The target is a DUF3368 domain-containing protein from Cyanophyceae, and the sequence here may be only one domain of it.

Target sequence: MLIKRVIINSSPLIVLFKSKQTDLLPQLFDEILVPGAVWDEVTAGRKNDVAATGLMKVSWAQRIEMTEISPEVLAWDLGKGESAVLGLALKKPGFAVIIDDRAARRCAQSFGVVTMLF

The binder is an antibody Fv, with heavy chain HC and light chain LC, each numbered sequentially from its first residue.

Starting Fv, HC then LC: VH: QVQLVQSGAEVKKPGASVKVSCKASGYTLFFNPSTWVRQAPGQGLEWMGWILPVFGLINYAQRLQGRVTMTTDTSTSTAYMELRSLRSDDTAVYYCARLVLQDGDKLLRYFDPWGQGTLVTVSS VL: DIQMTQSPSSLSASVGDRVTITCRASQSVSDFFNWYQQKPGKAPKLLISAADDLQSGVPSRFSGSGSGTDFTLTISSLQPDDFATYYCQQMLNLTATFGQGTKLEIK

Predicted starting complex, target first:
């Protein structure tokens, strides 16, 4: 059990909220970073969205603003959330990423970023 | 309603491998870690490790690292534990259990329920 | 590794007795601490989670107390069904360590 620090993307986070499984995250990890782009995507839109209201209530999620994303990540033409997750991971050694998109996983692997299966 | 049913007893020779199955009902393995514990005759409980499919996370007991493999098949709701290079002191009853980590805001870390156990006998 | 030491290793008692079993952790385990009961030929059964949280269906004569390093299981009035082996367990680092067990026998 060596992975204690993670950066999580929108889709895994939404799935965990909707399945009522988000308490796994603070049980398993010491630091859980949510890039601003991911935070905004999860909290956008619907009034009764469990993920939107839930993310704003939990104490374990750390919102991190990204002002610049490496051109190497941008070249992969990923979504805004995935780009923010991987851009942050390149600046934060020792963080693994929780992502489900195939292209985003391939991008992470190409940079030697540890990915968690979702 | 939540239950774990394990495969039957096995007799093995030293050097062989054994794979024990644990079928879960009443909950999903994908979000709930499956843990394995063994008990040698007349001895106490020894934790072997757990597996959590949703993140591909596995945590093996240090003493068993390199000899044990834990897997799941979520389509059949079955967890597996394989122990290789068996020795006579691996003779034990092998239990699977659900590791419970969550109940709302409450941080929990306990094993419930347990499977019925699988006797593995290693003899020459 | 966190070591769990139970005391006593075995105990003889009569129906109606008050029984106390202790468990000491080699370092603080906070409240990530559990008690299990095991009868011969059966799987362990969870009695108490989080040091003092009695599981549903467990008789109220069972109680747990303690925090950090020193934990106690108490049976206030021993019944015939309570003769078993009891194990403490810690899960602080998402790794489990069990005590060596306490065998409770009829006198």
């Amino acid at each position: 059990m060596l992975i204690k620090r993670v950066i999580i993307n929108s889709s895994p986070l939404i799935v965990l909220f909707k399945s009522k499984q988000t308490d796994l995250l603070p049980q398993l990890f010491d630091e859980i970073l949510v890039p601003g782009a991911v935070w905004d995507e999860v909290t956008a839109g619907r009034k009764n969205d469990v993920a939107a209201t839930g993310l704003m209530k939990v104490s374990w999620a750390q919102r991190i603003e990204m002002t610049e994303i490496s051109p190497e990540v941008l070249a992969w033409d990923l979504g805004k959330g995935e780009s923010a997750v991987l851009g942050l991971a390149l600046k934060k050694p020792g963080f693994a990423v929780i992502i489900d998109d195939r292209a985003a996983r391939r991008c992470a692997q190409s940079f030697g970023v540890v990915t968690m299966l979702f | 309603q939540v239950q774990l049913v394990q495969s039957g007893a096995e007799v093995k020779k030293p050097g062989a491998s054994v794979k024990v199955s644990c079928k879960a009902s009443g909950y999903t393995l994908f979000f709930n870690p499956s843990t394995w514990v063994r008990q040698a005759p007349g001895q106490g409980l020894e934790w072997m490790g757990w597996i959590l499919p949703v993140f591909g996370l596995i945590n093996y007991a240090q003493r068993l690292q390199g000899r044990v493999t834990m897997t799941t098949d979520t389509s059949t709701s079955t967890a597996y534990m394989e122990l290789r290079s068996l020795r006579s002191d691996d003779t034990a009853v092998y239990y699977c259990a659900r590791l419970v980590l969550q109940d709302g805001d409450k941080l929990l870390r306990y094993f419930d329920p347990w499977g019925q156990g699988t006797l593995v006998t290693v003899s020459s | 590794d966190i070591q769990m030491t139970q005391s006593p290793s075995s105990l003889s008692a009569s129906v109606g007795d008050r029984v106390t079993i202790t468990c000491r952790a080699s370092q603080s385990v906070s409240d990530f601490f559990n008690w299990y009961q095991q009868k011969p030929g059966k799987a362990p059964k969870l009695l108490i989670s989080a040091a003092d949280d009695l599981q549903s269906g467990v008789p109220s004569r069972f109680s747990g107390s303690g925090s950090g390093t020193d934990f106690t299981l108490t049976i206030s009035s021993l019944q015939p069904d309570d003769f078993a082996t009891y194990y403490c367990q810690q899960m602080l680092n998402l790794t489990a360590t069990f005590g060596q067990g306490t065998k409770l026998e009829i006198k």

Every structure and every binding outcome described here is computed, not measured, so whether any of these antibodies really binds is unknown.

The site on the target is mostly greasy with a polar rim. Leu16, Leu24, Leu25 and Leu28 come from helices, Ile98 from a strand, and Met116 and Phe118 from the end of the chain. Ser19, Gln21, Asp23 and Gln27 supply the polar groups. In the starting model, HC Phe55 sits in the middle of the greasy part, touching Leu16, Leu24, Leu25, Leu28, Ile98, Met116 and Phe118. HC Phe31 covers Leu16, Ser19 and Gln21, the third heavy-chain loop lies along Asp23 and Gln27, and LC Leu94 rests on Leu28.

Here's the takeaway for HC L107N: binding is predicted to improve, and the substitution is carried forward. Leu107 lies against the target's Gln27 in the third heavy-chain loop, and Asn107 keeps that contact. Nearby, HC Asp103 now also reaches Pro26. An amide beside Gln27 is chemically reasonable, but the contacts change so little that they don't really explain the gain.

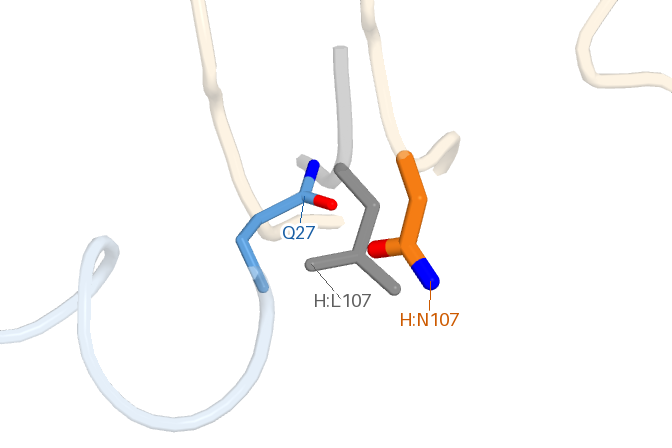
HC L107N beside the target's Gln27, with the old side chain in gray, the new one in orange and the target in blue. In every panel, a dashed line is a polar contact in that particular model; the text follows the consensus of the predictions, so the two can differ.

The effect of HC F55Y + L108M + R109L on binding, judged against the working design, is a large predicted reduction, so none of the three is kept. Phe55 fills the greasy center and its backbone hydrogen-bonds to that of Leu117. The backbone of Leu108 and the side chain of Arg109 both hydrogen-bond to Gln27. The model of this candidate no longer places the antibody reliably, so there are no new contacts to read. Tyrosine brings a hydroxyl into a greasy pocket, and leucine cannot replace arginine's hydrogen bond; either could contribute, but the three changes can't be separated.

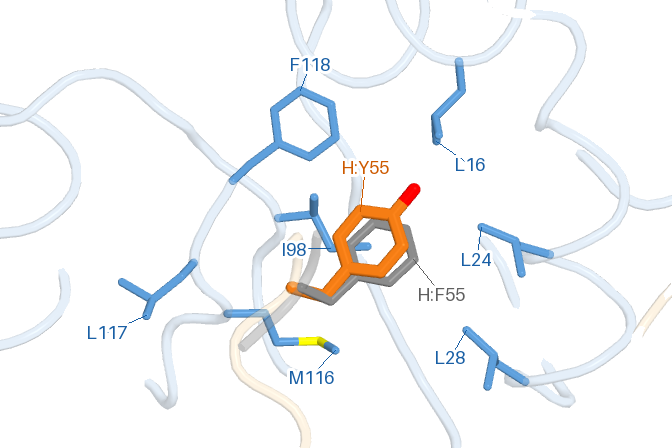
HC F55Y, laid onto the earlier design's pose, near the target's Leu16, Leu24, Leu28, Ile98, Met116, Leu117 and Phe118.

Scored HC F31Y + HC V54I + LC L94H. Verdict: a predicted loss, and the working design stands. Tyr31 still touches Ser19 and Gln21 but gives up Leu16, while Ile54 stays on Phe118 just as Val54 did. LC His94 gains a hydrogen bond to the backbone of Gln27 and keeps Leu28, but loses Leu2. Three heavy-chain contacts also go: Trp50 with Leu2, Leu52 with Leu28 and Leu101 with Gln27. Probably the one new hydrogen bond doesn't repay the greasy contact given up, though no single substitution can be blamed.

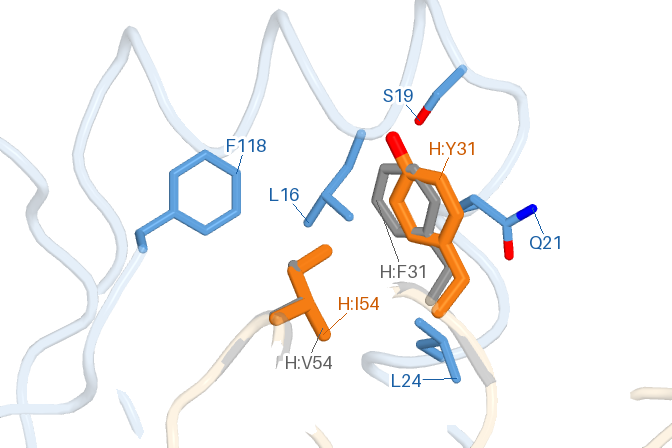
HC F31Y and HC V54I near the target's Leu16, Ser19, Gln21, Leu24 and Phe118.

The way I see it, HC F31Y + N107M is a predicted loss for binding, and it is set aside. On contacts alone, that is hard to explain. Tyr31 keeps Leu16, Ser19 and Gln21 and adds Leu24, and Met107 stays on Gln27. HC Leu57 picks up Leu28, and HC Asp103 no longer sits close to the like-charged Asp23. Against that, HC Phe55 loses Leu24, and a backbone hydrogen bond to Gln27 passes from HC Gln102 to HC Leu101. The added hydroxyl may sit poorly beside leucines, but that is a guess.

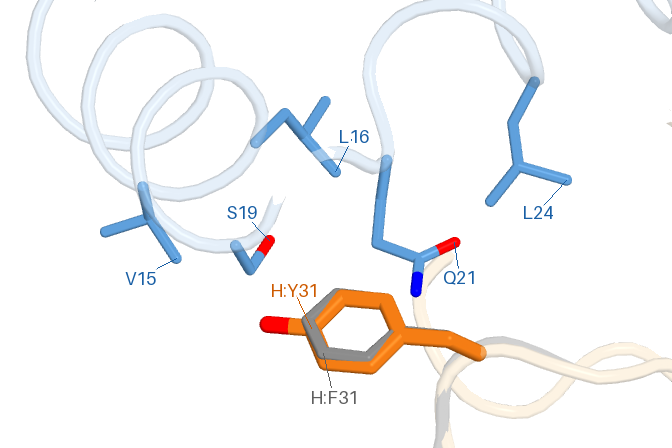
HC F31Y near the target's Val15, Leu16, Ser19, Gln21 and Leu24.

Predicted affinity for the HC D103L + N107M variant goes up, and it becomes the working design. Asp103 touches Asp23 and Pro26, but its negative charge lies close to that of Asp23. Leu103 keeps both neighbors and adds a backbone hydrogen bond to Asp23. Met107 reaches Pro26 as well as Gln27. Trp50 and LC Leu94 both lose Leu2, while HC Leu57 gains Leu28. Removing the repulsion between two acids is the likeliest reason, although the two substitutions are not tested apart.

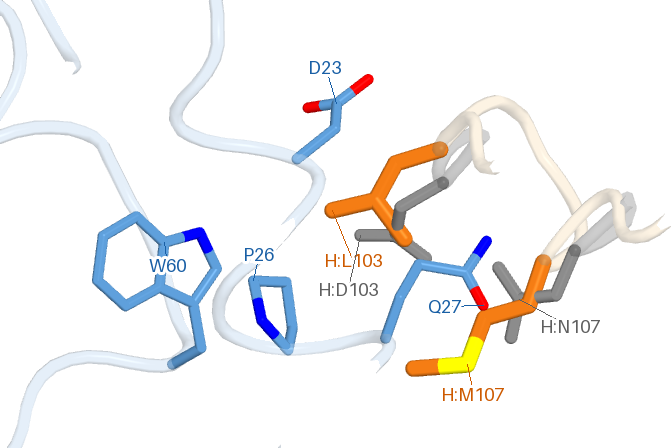
HC D103L and HC N107M near the target's Asp23, Pro26, Gln27 and Trp60.

Here's the takeaway for HC I58T + G104D + M107P: predicted binding holds steady, and the working design is left unchanged. Positions 58 and 104 have no lasting contact with the target before or after. At 107, proline loses Pro26 and only just reaches Gln27, and HC Leu57 lets go of Leu28. The shorter side chain at 107 probably costs little here, unless another of the changes offsets it.

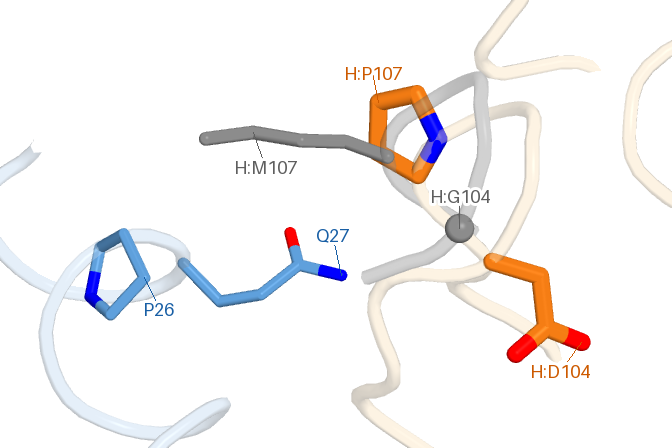
HC M107P and HC G104D near the target's Pro26 and Gln27.

The effect of HC F31Y + HC L103F + LC L94Y on binding, judged against the working design, is a large predicted reduction, and the candidate is dropped. The substituted residues lose nothing themselves. Tyr31 holds Leu16, Ser19 and Gln21. Phe103 keeps its backbone hydrogen bond to Asp23 and adds Trp60. LC Tyr94 stays on Leu28 and gains hydrogen bonds to Gln27, one of them to its backbone. The losses are around them: HC Leu52 and Leu57 both leave Leu28, and HC Leu101 leaves Leu24. Perhaps the added bulk crowds its leucine neighbors, but the contacts don't settle it.

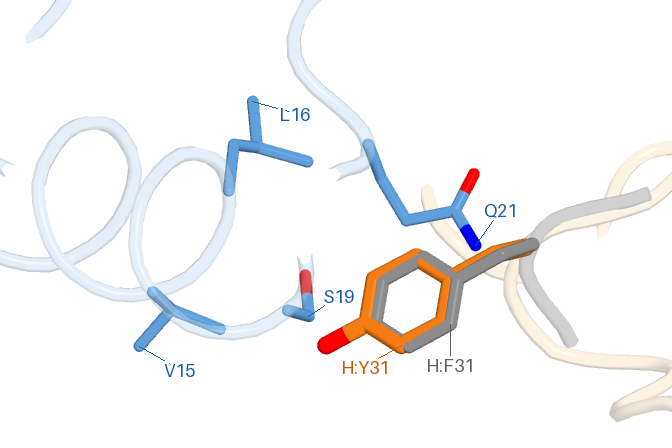
HC F31Y near the target's Val15, Leu16, Ser19 and Gln21.

Scored HC F30Y + L57M + L108F. Verdict: a predicted gain, and all three substitutions enter the working design. Phe30 has no lasting contact, and Tyr30 comes only marginally near Phe118. Leu57 touches Leu28 and Met116; Met57 keeps both and adds Phe29. Phe108 retains the backbone hydrogen bond to Gln27 that Leu108 made. Around them, HC Trp50 regains Leu2, the backbone of HC Val54 pairs with that of Phe118, and HC Phe55 trades Met116 for Phe29. Methionine's longer, flexible side chain may suit this greasy patch, but the credit can't be divided among the three.

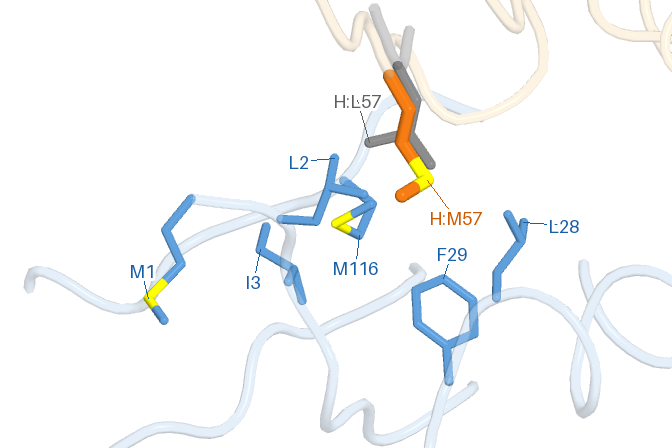
HC L57M near the target's Met1, Leu2, Ile3, Leu28, Phe29 and Met116.

The way I see it, HC F31M + L101H is a large predicted loss for binding, and neither change is retained. Phe31 sits on Leu16, Ser19 and Gln21, and Leu101 on Leu24 and Gln27. With both replaced, the model gives no dependable placement of the antibody, so the new side chains can't be assigned contacts. Histidine is more polar than leucine and likely a poorer partner for Leu24, while methionine lacks the ring of phenylalanine. Which matters more is open.

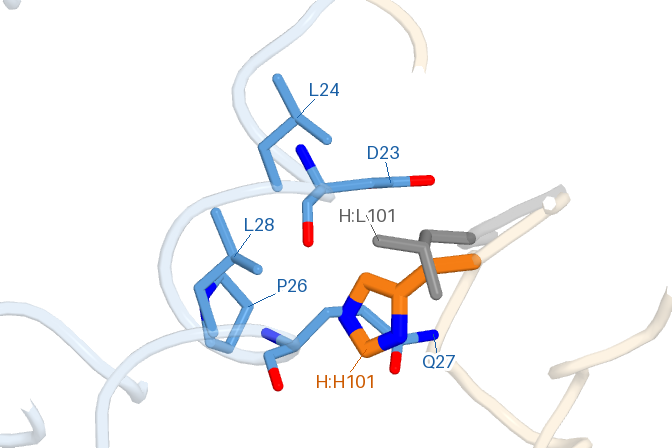
HC L101H, laid onto the earlier design's pose, near the target's Asp23, Leu24, Pro26, Gln27 and Leu28.

Predicted affinity for the HC F31I variant goes down, so Phe31 stays. This substitution is tested alone, so the result belongs to position 31. Isoleucine keeps only Gln21, adding a backbone hydrogen bond to it, and loses Leu16 and Ser19. HC Asn32 gains a hydrogen bond to Gln21, but HC Trp50 loses Leu2 and HC Phe55 loses its backbone pairing with Leu117. Isoleucine is greasy too, so the likely shortfall is its smaller size and missing ring.

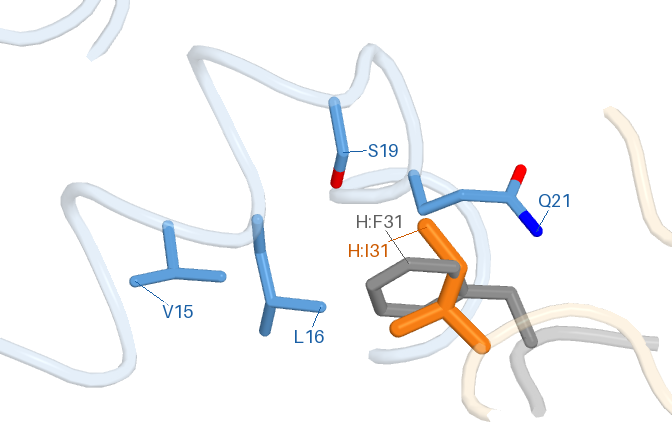
HC F31I near the target's Val15, Leu16, Ser19 and Gln21.

Here's the takeaway for HC I58M: predicted binding holds steady, and Ile58 remains. Both side chains come no more than marginally near Leu2. The one recorded difference is that LC Leu94 loses its own contact with Leu2. A residue this far out on the edge probably has little to gain or lose from a swap of one greasy side chain for another.

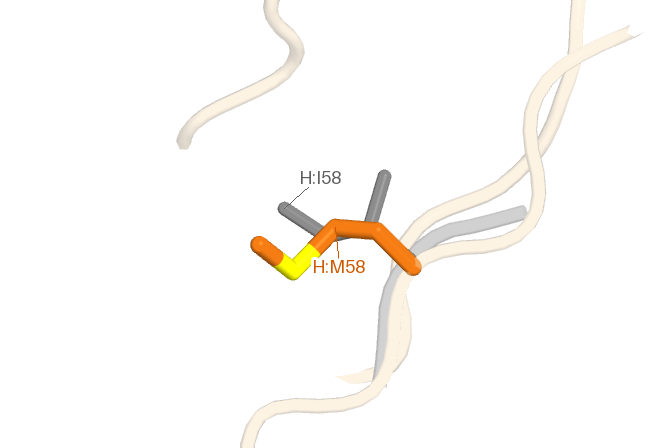
HC I58M, with no target residue close enough to be drawn.

The effect of HC F31N on binding, judged against the working design, is a predicted reduction, and the substitution is not adopted. Asn31, like isoleucine, keeps Gln21 and hydrogen-bonds to it through its backbone, but loses Leu16 and Ser19. HC Asn32 adds a hydrogen bond to Gln21 and HC Phe55 reaches Leu25, while HC Trp50 and LC Leu94 both leave Leu2. A small polar side chain probably can't replace the greasy surface phenylalanine lays over Leu16.

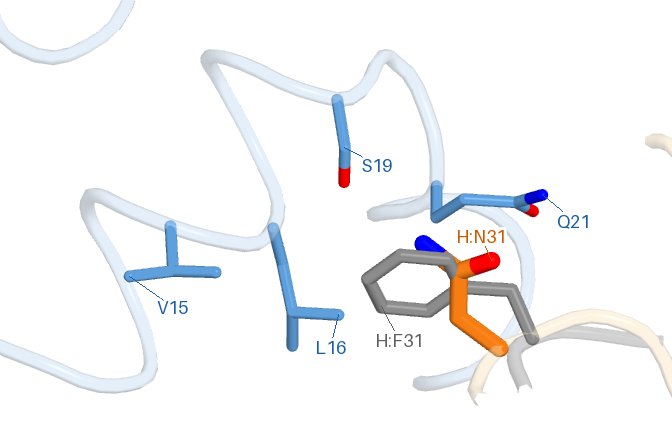
HC F31N near the target's Val15, Leu16, Ser19 and Gln21.

Scored HC F31S. Verdict: a predicted loss, with the working design unchanged. Here the side chain itself hydrogen-bonds to Gln21, yet Leu16 and Ser19 are again left uncovered. HC Phe55 gains Leu25 and LC Leu94 loses Leu2. Serine is smaller still, and its hydrogen bond apparently doesn't make up for the lost aromatic surface.

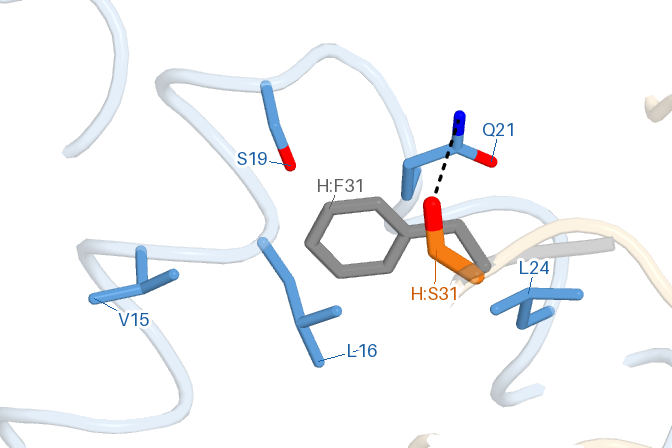
HC F31S near the target's Val15, Leu16, Ser19, Gln21 and Leu24.

The way I see it, HC V54K is a large predicted loss for binding, and Val54 is kept. Val54 touches Phe118 and pairs with it backbone to backbone. Lys54 still touches Phe118, but that pairing is gone. The damage spreads: HC Phe31 loses Leu16 and Ser19, and HC Phe55 loses Leu24. A long, charged side chain is likely a poor fit for such greasy surroundings.

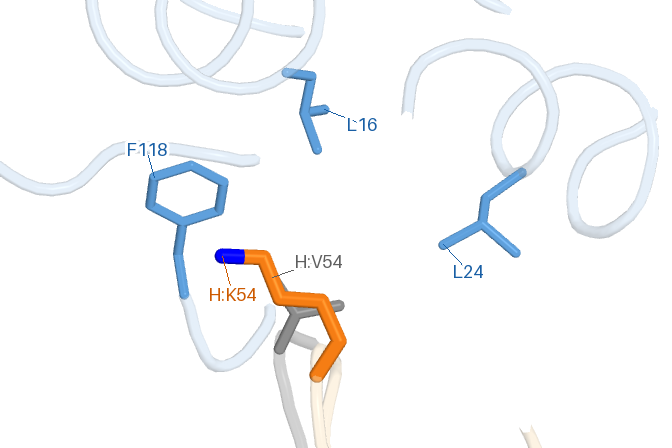
HC V54K near the target's Leu16, Leu24 and Phe118.

The best design overall is therefore the one that took in F30Y, L57M and L108F, on top of leucine at 103 and methionine at 107, all in HC. It is predicted to bind far better than the starting Fv, and its modelled interface is confident.

Final Fv, HC then LC: VH: QVQLVQSGAEVKKPGASVKVSCKASGYTLYFNPSTWVRQAPGQGLEWMGWILPVFGMINYAQRLQGRVTMTTDTSTSTAYMELRSLRSDDTAVYYCARLVLQLGDKMFRYFDPWGQGTLVTVSS VL: DIQMTQSPSSLSASVGDRVTITCRASQSVSDFFNWYQQKPGKAPKLLISAADDLQSGVPSRFSGSGSGTDFTLTISSLQPDDFATYYCQQMLNLTATFGQGTKLEIK

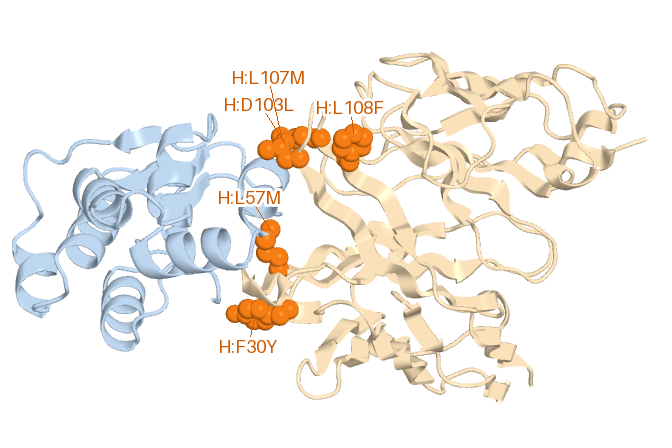
The whole final complex, with the target in pale blue, the binder in pale orange and the side chains that differ from the start as orange spheres.

What the predictions favor for this target is a greasy, partly aromatic heavy-chain surface with a few well-placed hydrogen bonds. HC 31 wants phenylalanine over Leu16, Ser19 and Gln21: isoleucine, asparagine and serine each lose on their own, while tyrosine and methionine appear only in losing combinations. HC Phe55 holds the greasy center, and its one replacement, tyrosine, fails alongside two other changes. HC 54 wants a compact, uncharged residue such as valine against Phe118, and lysine there is the clearest thing to avoid. Methionine at HC 57 and leucine at HC 101 look well suited to their greasy neighbors, though neither position is tested alone. Near Asp23, HC 103 is better without a negative charge, and leucine serves; phenylalanine there appears only in a losing combination. Around Gln27, HC Arg109 and the loop's backbone supply hydrogen bonds worth keeping, while HC 107 seems tolerant. At LC 94, leucine is the safer choice, since histidine and tyrosine both sit in losing combinations despite their new hydrogen bonds. HC 58 matters little. The broad lesson is that an added polar contact at the rim rarely seems to repay greasy surface lost from the center.